Side-chain swaps in a minibinder against PilT

The target is the bacterial twitching motility protein PilT: MISCAVHGKMTVLLNPFLPKSEISDIRTSPVRYFLMRHLDTCIVIAYLNGNKAIAEKLKSHLPDIAINSLVLGELLYGARASARSSENPERLKKFVNIVDIADYDEKSADAYSKIRLSLRQTGRPIGETDMLIASVAIADNAILVTDNTKQFENIENLMLENWLRE

The starting binder has 74 residues: MSEFLKRFVEKYNSDKEELEKAARIVQFLIEEMPDPEADVNEFIDSLNLSEEEKREFKEGAKAAIEEHEAKQAQ

Predicted structure:
């Protein structure tokens, strides 16, 4: 019973954020589960600009790093709009080559509808792009890594980290 | 990607997609990190591979590091 092998690490078995149906099949195994981390645009930009603390965090969590396709779009736009050196486009290409790309899919859409309703009901609306980013992370059962944790803190079942502020 | 890493991936074909990603990460660490050997070995050790597979991966990675360093010295 090796659902943790999906991520290539042994840290996820007892994670309370896993869907209950996945957990119930592993009741007798001492294996661990690994969580994917979805990096927000600001975190990737900090890496590309040479932030050493972010580079260390990235290294410690490989291969379980992703960006969603919305973040990819923002990064590609930034590279095209920038008058920076040609090294930034090459470094972005190298980075994208080693991370997963998480797409917005039907599971994301289901999560999005729940997030939007909940935030409306609690009077804590956030931007549309942020709700989409959160929904992809929830659908992937991933930790969202962002410097803007205040925007996401009221979203139920969303795991957050901030690599720029320990 | 280094021929040494490609040979490792080709040898262990049963999980080729995941091994190819791992090899890309090793090549990335070699190219982007200032002192890659420790980073590469730590990454390889974290993978769900047998001890023999880890040893062979590290041997390929060490050869790839030496090749990269030789090119940088030119």
């Amino acid at each position: 019973m090796i659902s943790c092998a999906v991520h290539g690490k042994m840290t996820v078995l007892l994670n309370p954020f896993l869907p209950k149906s996945e957990i119930s099949d592993i009741r007798t195994s001492p294996v661990r589960y690994f969580l994917m981390r979805h990096l927000d645009t600001c975190i990737v930009i900090a890496y590309l600009n040479g932030n050493k603390a972010i580079a260390e965090k990235l290294k410690s969590h490989l291969p379980d790093i992703a960006i969603n396709s919305l973040v990819l779009g923002e990064l590609l736009y930034g590279a095209r709009a920038s008058a920076r050196s040609s090294e930034n486009p090459e470094r972005l290409k190298k980075f994208v080559n080693i991370v997963d790309i998480a797409d917005y899919d039907e599971k994301s859409a289901d999560a999005y509808s729940k997030i939007r309703l909940s935030l409306r009901q609690t009077g804590r609306p956030i931007g549309e792009t942020d709700m989409l980013i959160a929904s992809v992370a929830i659908a992937d059962n991933a930790i969202l890594v962002t410097d803007n944790t205040k925007q996401f803190e009221n979203i139920e079942n969303l795991m957050l980290e901030n690599w720029l502020r320990e | 990607m280094s021929e040494f890493l490609k040979r490792f991936v080709e040898k262990y074909n049963s999980d080729k997609e995941e091994l190819e990603k791992a090899a890309r990460i090793v090549q990335f660490l070699i190219e982007e990190m200032p002192d890659p050997e420790a980073d590469v070995n730590e990454f390889i050790d974290s993978l769900n591979l047998s001890e023999e597979e880890k040893r062979e991966f590290k041997e390929g990675a060490k050869a790839a590091i030496e090749e990269h360093e030789a090119k940088q010295a030119q």

The site on PilT is a mostly helical surface where Y47, L58, L62, P63 and I98 form a hydrophobic patch, bordered by the charged K59, R91, K94 and D100. The binder meets it mainly with helix 2, along with the following loop and helix 3. All structures and binding outcomes here are computed predictions, and none comes from an assay. Each variant is made from the running best, which at first is the starting binder.

1. With L29F and E32Q, the modelled interaction gets weaker. F29 keeps the leucine's contact with target K59 and also reaches L62. Binder E32, however, forms salt bridges with target R91 and K94, whereas neutral Q32 only grazes K94. The lost charge pairing probably outweighs the added packing, though the two swaps are not separated.

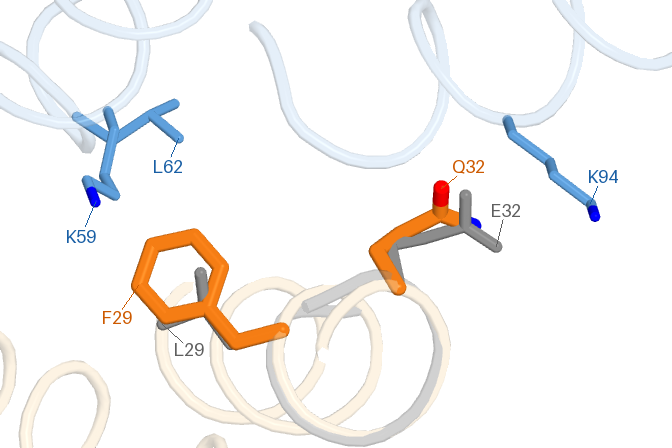
L29F and E32Q beside target K59, L62 and K94, with old side chains in gray, new ones in orange and target residues in blue. The close-ups each come from a single predicted structure, whose polar contacts are dashed; a bond that most other predictions lack is treated as absent in the text.

2. R24Y and M33E together are expected to hurt. Binder R24 hydrogen bonds to the backbone of target N97, while tyrosine just rests against that residue. E33 adds a salt bridge to the methionine's contact with target K59, but also sits near the like charge of target E56. The binder shifts, and its E32 loses target R91. A new charge has to suit the neighbors as well as its partner, which may be part of the problem here.

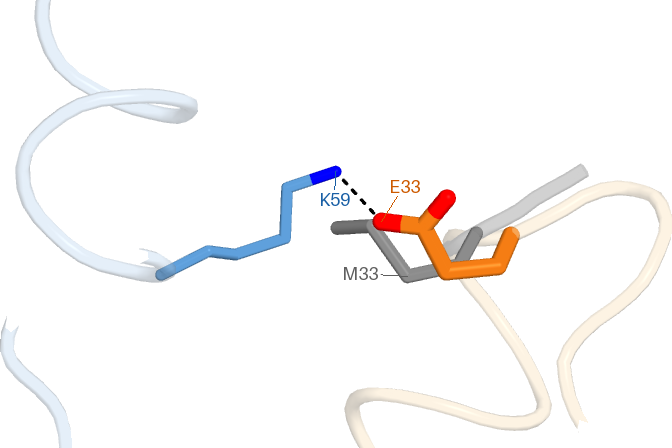
M33E next to target K59.

3. Predicted binding is much weaker with I25V and D39E. In the running best, I25 on helix 2 nestles against target L62, P63 and I98, and D39 on helix 3 pairs with target K59. The variant cannot be placed reliably, so there are no new contacts to read. Both swaps look conservative, but valine may underfill the patch, and the longer glutamate may put its charge in a poorer spot.

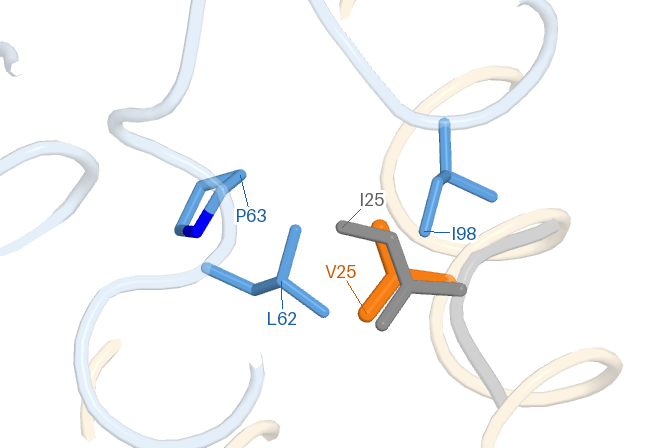
I25V with target L62, P63 and I98.

4. E32R with D39Q makes the modelled interaction far weaker. No dependable binding mode emerges, but the old contacts suggest a reason. Arginine puts a positive charge where E32 pairs with target R91 and K94, and glutamine removes the charge that pairs with target K59. Either could cost the binder its match to the basic rim of the site.

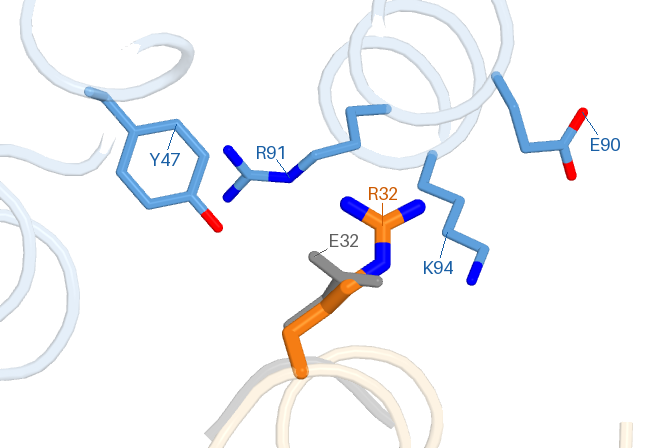
E32R among target Y47, E90, R91 and K94.

5. N13G and H68Y are expected to help, and this variant becomes the running best. Binder position 13 is in a loop and 68 is in helix 4. Neither has a lasting contact with PilT before or after, so the contacts do not explain the gain. Glycine can ease a tight turn, but that is only a guess here.

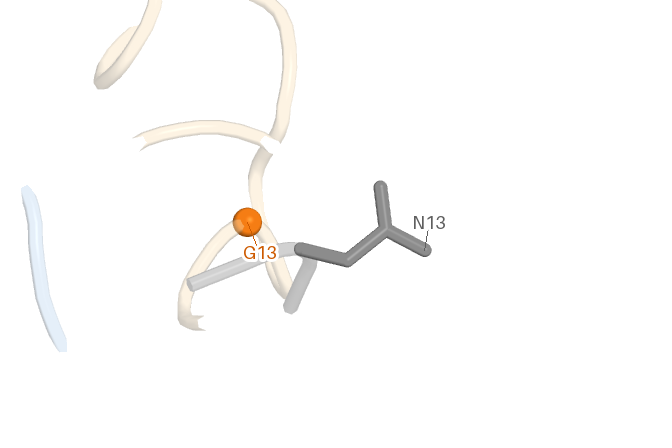
N13G, with no target residue near enough to draw.

6. For E18M plus E31L, predicted binding is much weaker. Both sit on helix 2, where E18 has no stable partner on the target and E31 forms a salt bridge with target K94. Leucine cannot replace that charge pair, which makes it the likelier cause, although the variant's placement is too uncertain to check.

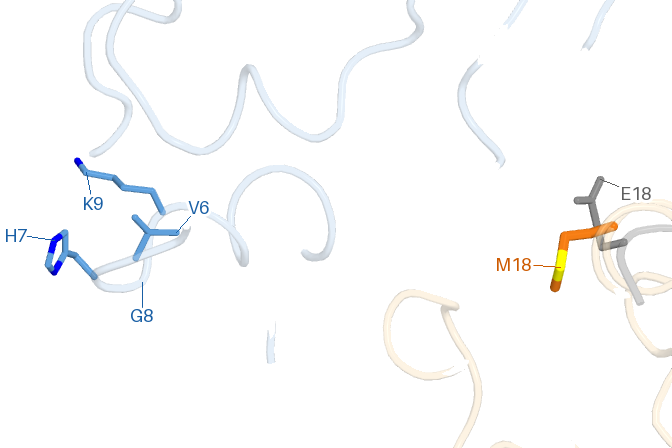
E18M near target V6, H7, G8 and K9.

7. Pairing E31L with L49V also leaves the modelled interaction far weaker. L31 gives up the bridge to target K94 and finds no steady replacement, while loop position 49 stays out of the interface. As the binder shifts, its F28 loses target K94 and its F43 loses target L62. Two large drops now share E31L, which points to the glutamate as important, though the swap is never made alone.

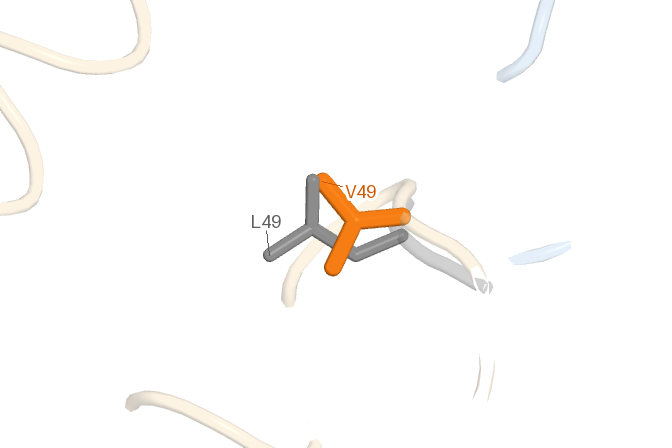
L49V, with no target residue within drawing range.

8. F28I and D39Y are expected to hurt badly. F28, on helix 2, normally spreads its ring across target Y47, L58, K94 and I98, and the smaller, branched isoleucine probably cannot cover that surface. Tyrosine at 39 also removes the charge facing target K59. With no trustworthy structure for this complex, the blame cannot be divided.

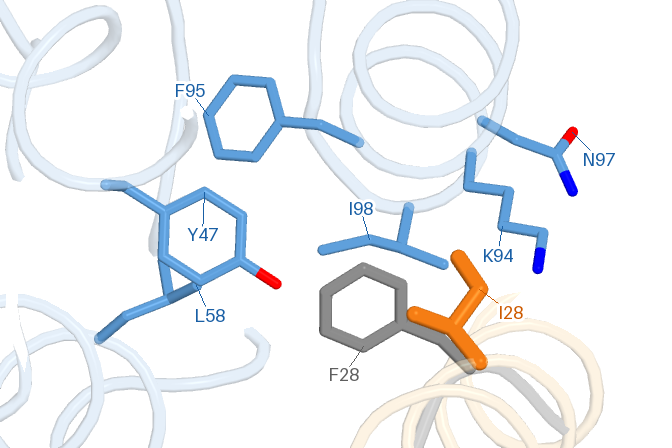
F28I with target Y47, L58, K94, F95, N97 and I98.

9. With A22Y and M33F, predicted binding is stronger, and both swaps join the running best. A22 on helix 2 has no regular contact, whereas Y22 lies against target P63. In the loop, F33 keeps the methionine's contact with target K59 and adds A55. The binder resettles, bringing its own L47 onto target P63 too. The rings plausibly extend the buried surface while leaving the salt bridges intact.

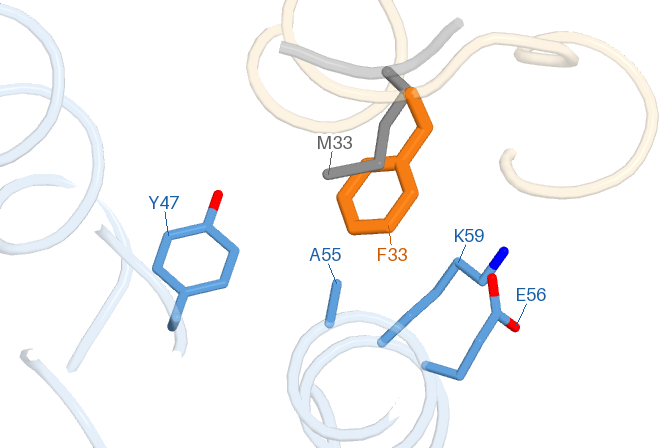
M33F beside target Y47, A55, E56 and K59.

10. Y22A with F33Y leaves predicted binding about the same, so the running best keeps Y22 and F33. Going back to alanine removes a contact with target P63, and binder L47 leaves that proline as well. Y33 retains target A55 and K59 and adds a hydrogen bond to the A55 backbone. The gain and loss may cancel, or both may be small.

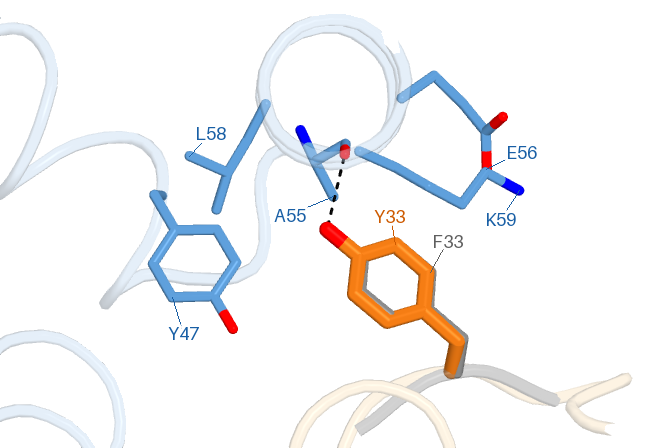
F33Y with target Y47, A55, E56, L58 and K59.

11. The modelled interaction gets much weaker with K21F and F33R. K21 on helix 2 touches target P63, hydrogen bonds to its backbone and forms a salt bridge with target D100. Phenylalanine can supply neither polar link. R33 would meanwhile replace a ring with a positive charge beside target K59. Both explanations rest on the old contacts, since the variant has no well-defined placement.

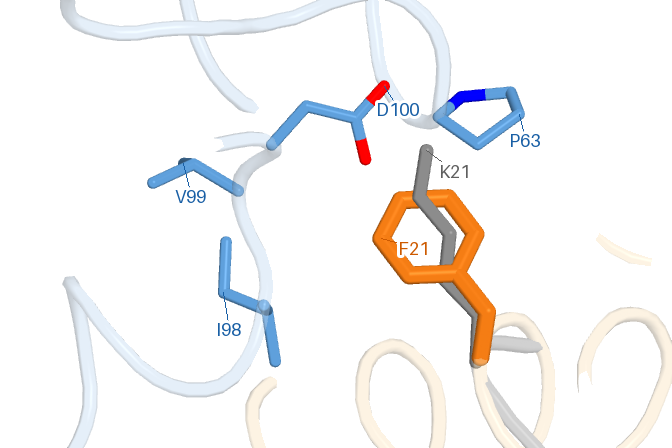
K21F near target P63, I98, V99 and D100.

12. E32H and F33R are expected to hurt a great deal. Again the position of the binder is uncertain. Histidine lacks the negative charge that E32 offers target R91 and K94, and arginine is a poor substitute for the ring lying on target A55 and K59. As in variant 4, making this face more positive seems to work against it.

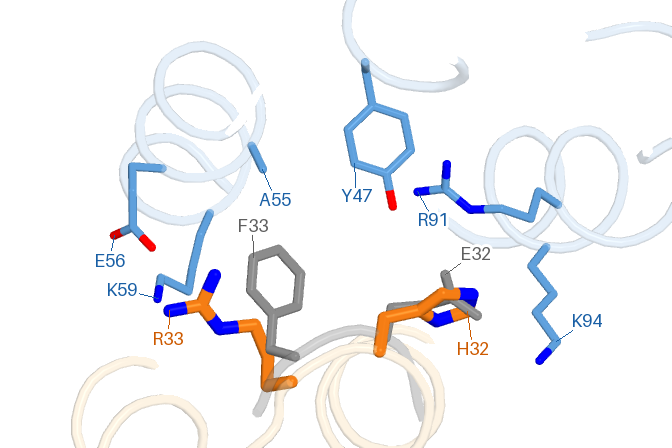
F33R and E32H with target Y47, A55, E56, K59, R91 and K94.

13. S14L and E42R make the modelled interaction stronger and are carried into the running best. Neither loop position 14 nor position 42 on helix 3 touches PilT consistently, with the old side chains or the new. The binder does shift, so an indirect effect on its shape is possible, but no contact accounts for the result.

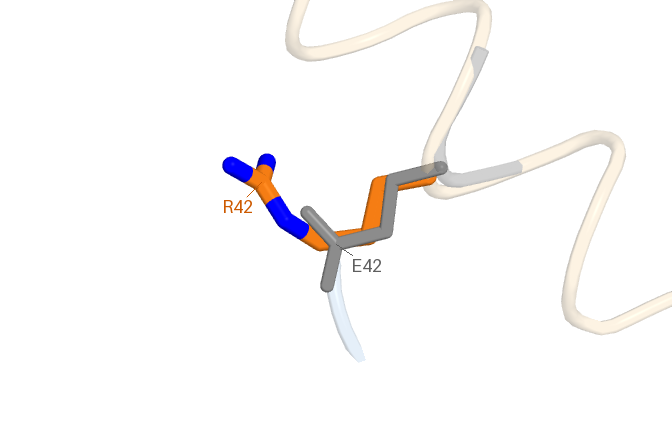
E42R, with no target residue close enough to show.

14. After F28L and F33G, predicted binding is far weaker. In the running best, F28 touches target L58, K94 and I98, and leucine keeps only I98. G33 loses target A55 and hardly reaches K59. The binder moves, and the bridge from its E32 to target K94 breaks. Removing both rings probably leaves too little side-chain volume to seat this stretch.

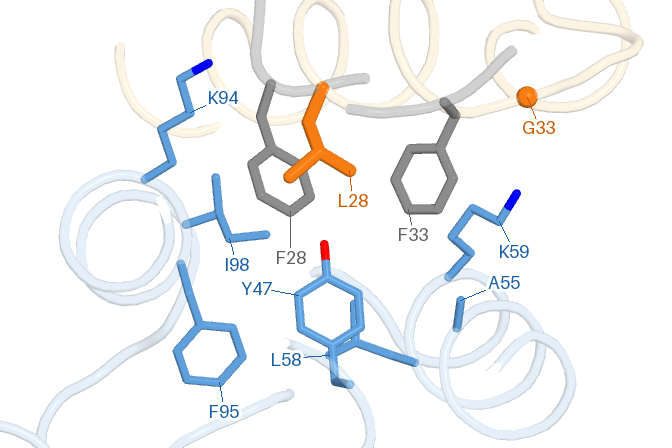
F28L and F33G with target Y47, A55, L58, K59, K94, F95 and I98.

15. F28W with F33A gives a weaker modelled interaction. Tryptophan hydrogen bonds to target Y47 and lies against Y47, L58, K59, L62 and I98, though it gives up the phenylalanine's contact with K94. A33 loses hold of target A55 and K59. The loss at 33 may mask a useful tryptophan, or the larger ring may itself fit awkwardly. Broader contact at one position does not guarantee a better design.

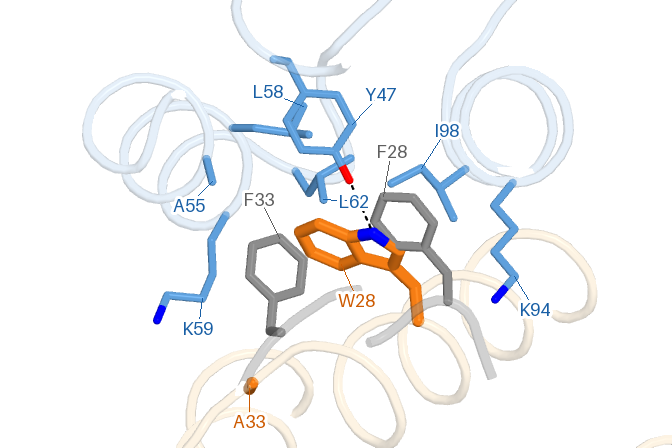
F28W and F33A with target Y47, A55, L58, K59, L62, K94 and I98.

16. Y22E and I25L are expected to hurt severely. The binder adopts a different pose, with E22 only brushing target T11 instead of covering P63 as the tyrosine does. L25 still meets target L62 and P63 but misses I98. Together with variant 3, this suggests that the shape of isoleucine matters, although a second swap clouds each comparison.

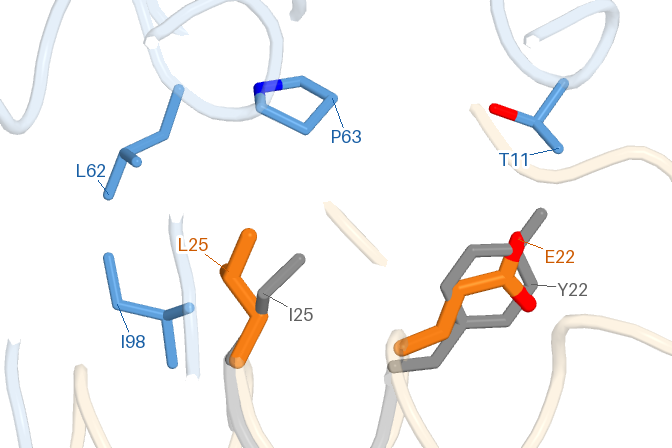
I25L and Y22E with target T11, L62, P63 and I98.

17. Predicted binding is weaker with R24D and F33Y. The short aspartate loses the arginine's hydrogen bond to the target N97 backbone and only skims N97 and I98. Y33 keeps the ring's contacts and again bonds to the backbone of target A55, while binder L47 slips off target P63. Since F33Y is tolerated in variant 10, R24D is the likelier culprit.

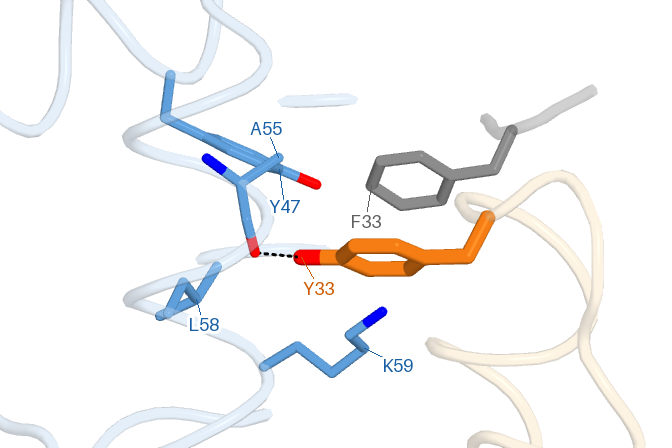
F33Y beside target Y47, A55, L58 and K59.

The best design overall is variant 13: MSEFLKRFVEKYGLDKEELEKYARIVQFLIEEFPDPEADVNRFIDSLNLSEEEKREFKEGAKAAIEEYEAKQAQ

It carries N13G, S14L, A22Y, M33F, E42R and H68Y. Its predicted binding is much stronger than that of the starting binder, and its interface is modelled with confidence.

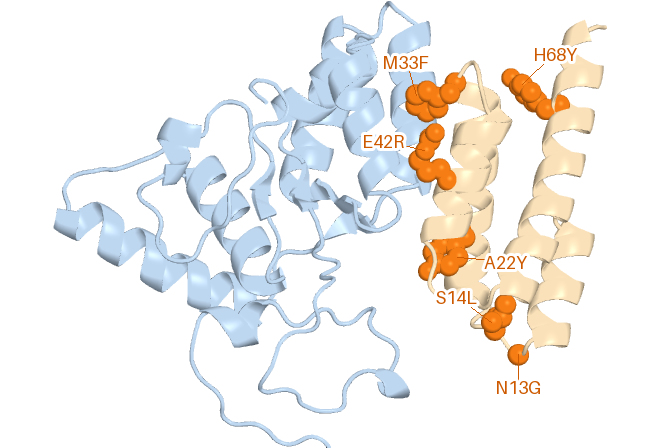
The final complex, with PilT in pale blue, the binder in pale orange and side chains that differ from the start as orange spheres.

For this site, the predictions favor a well-filled hydrophobic center. Binder I25 and F43 cover target L62 and P63, and an aromatic ring at binder 28 lies over target L58, K94 and I98. Phenylalanine or tyrosine suits binder 33, against target A55 and K59. Binder Y22 and L47 add packing at target P63, though they appear dispensable when 33 is tyrosine.

Around that center, the predictions favor complementary polar groups: acids at binder 31 and 32 for the target R91 and K94 region, aspartate at 39 for target K59, lysine at 21 for target D100, and arginine at 24 to reach the target N97 backbone. They argue against neutralizing or reversing those charges, putting a charged or tiny residue at 33, shrinking the ring at 28, or assuming that valine or leucine can stand in for I25. Positions outside the interface can also improve predicted binding. Because every variant carries two swaps, each single-position preference remains an inference.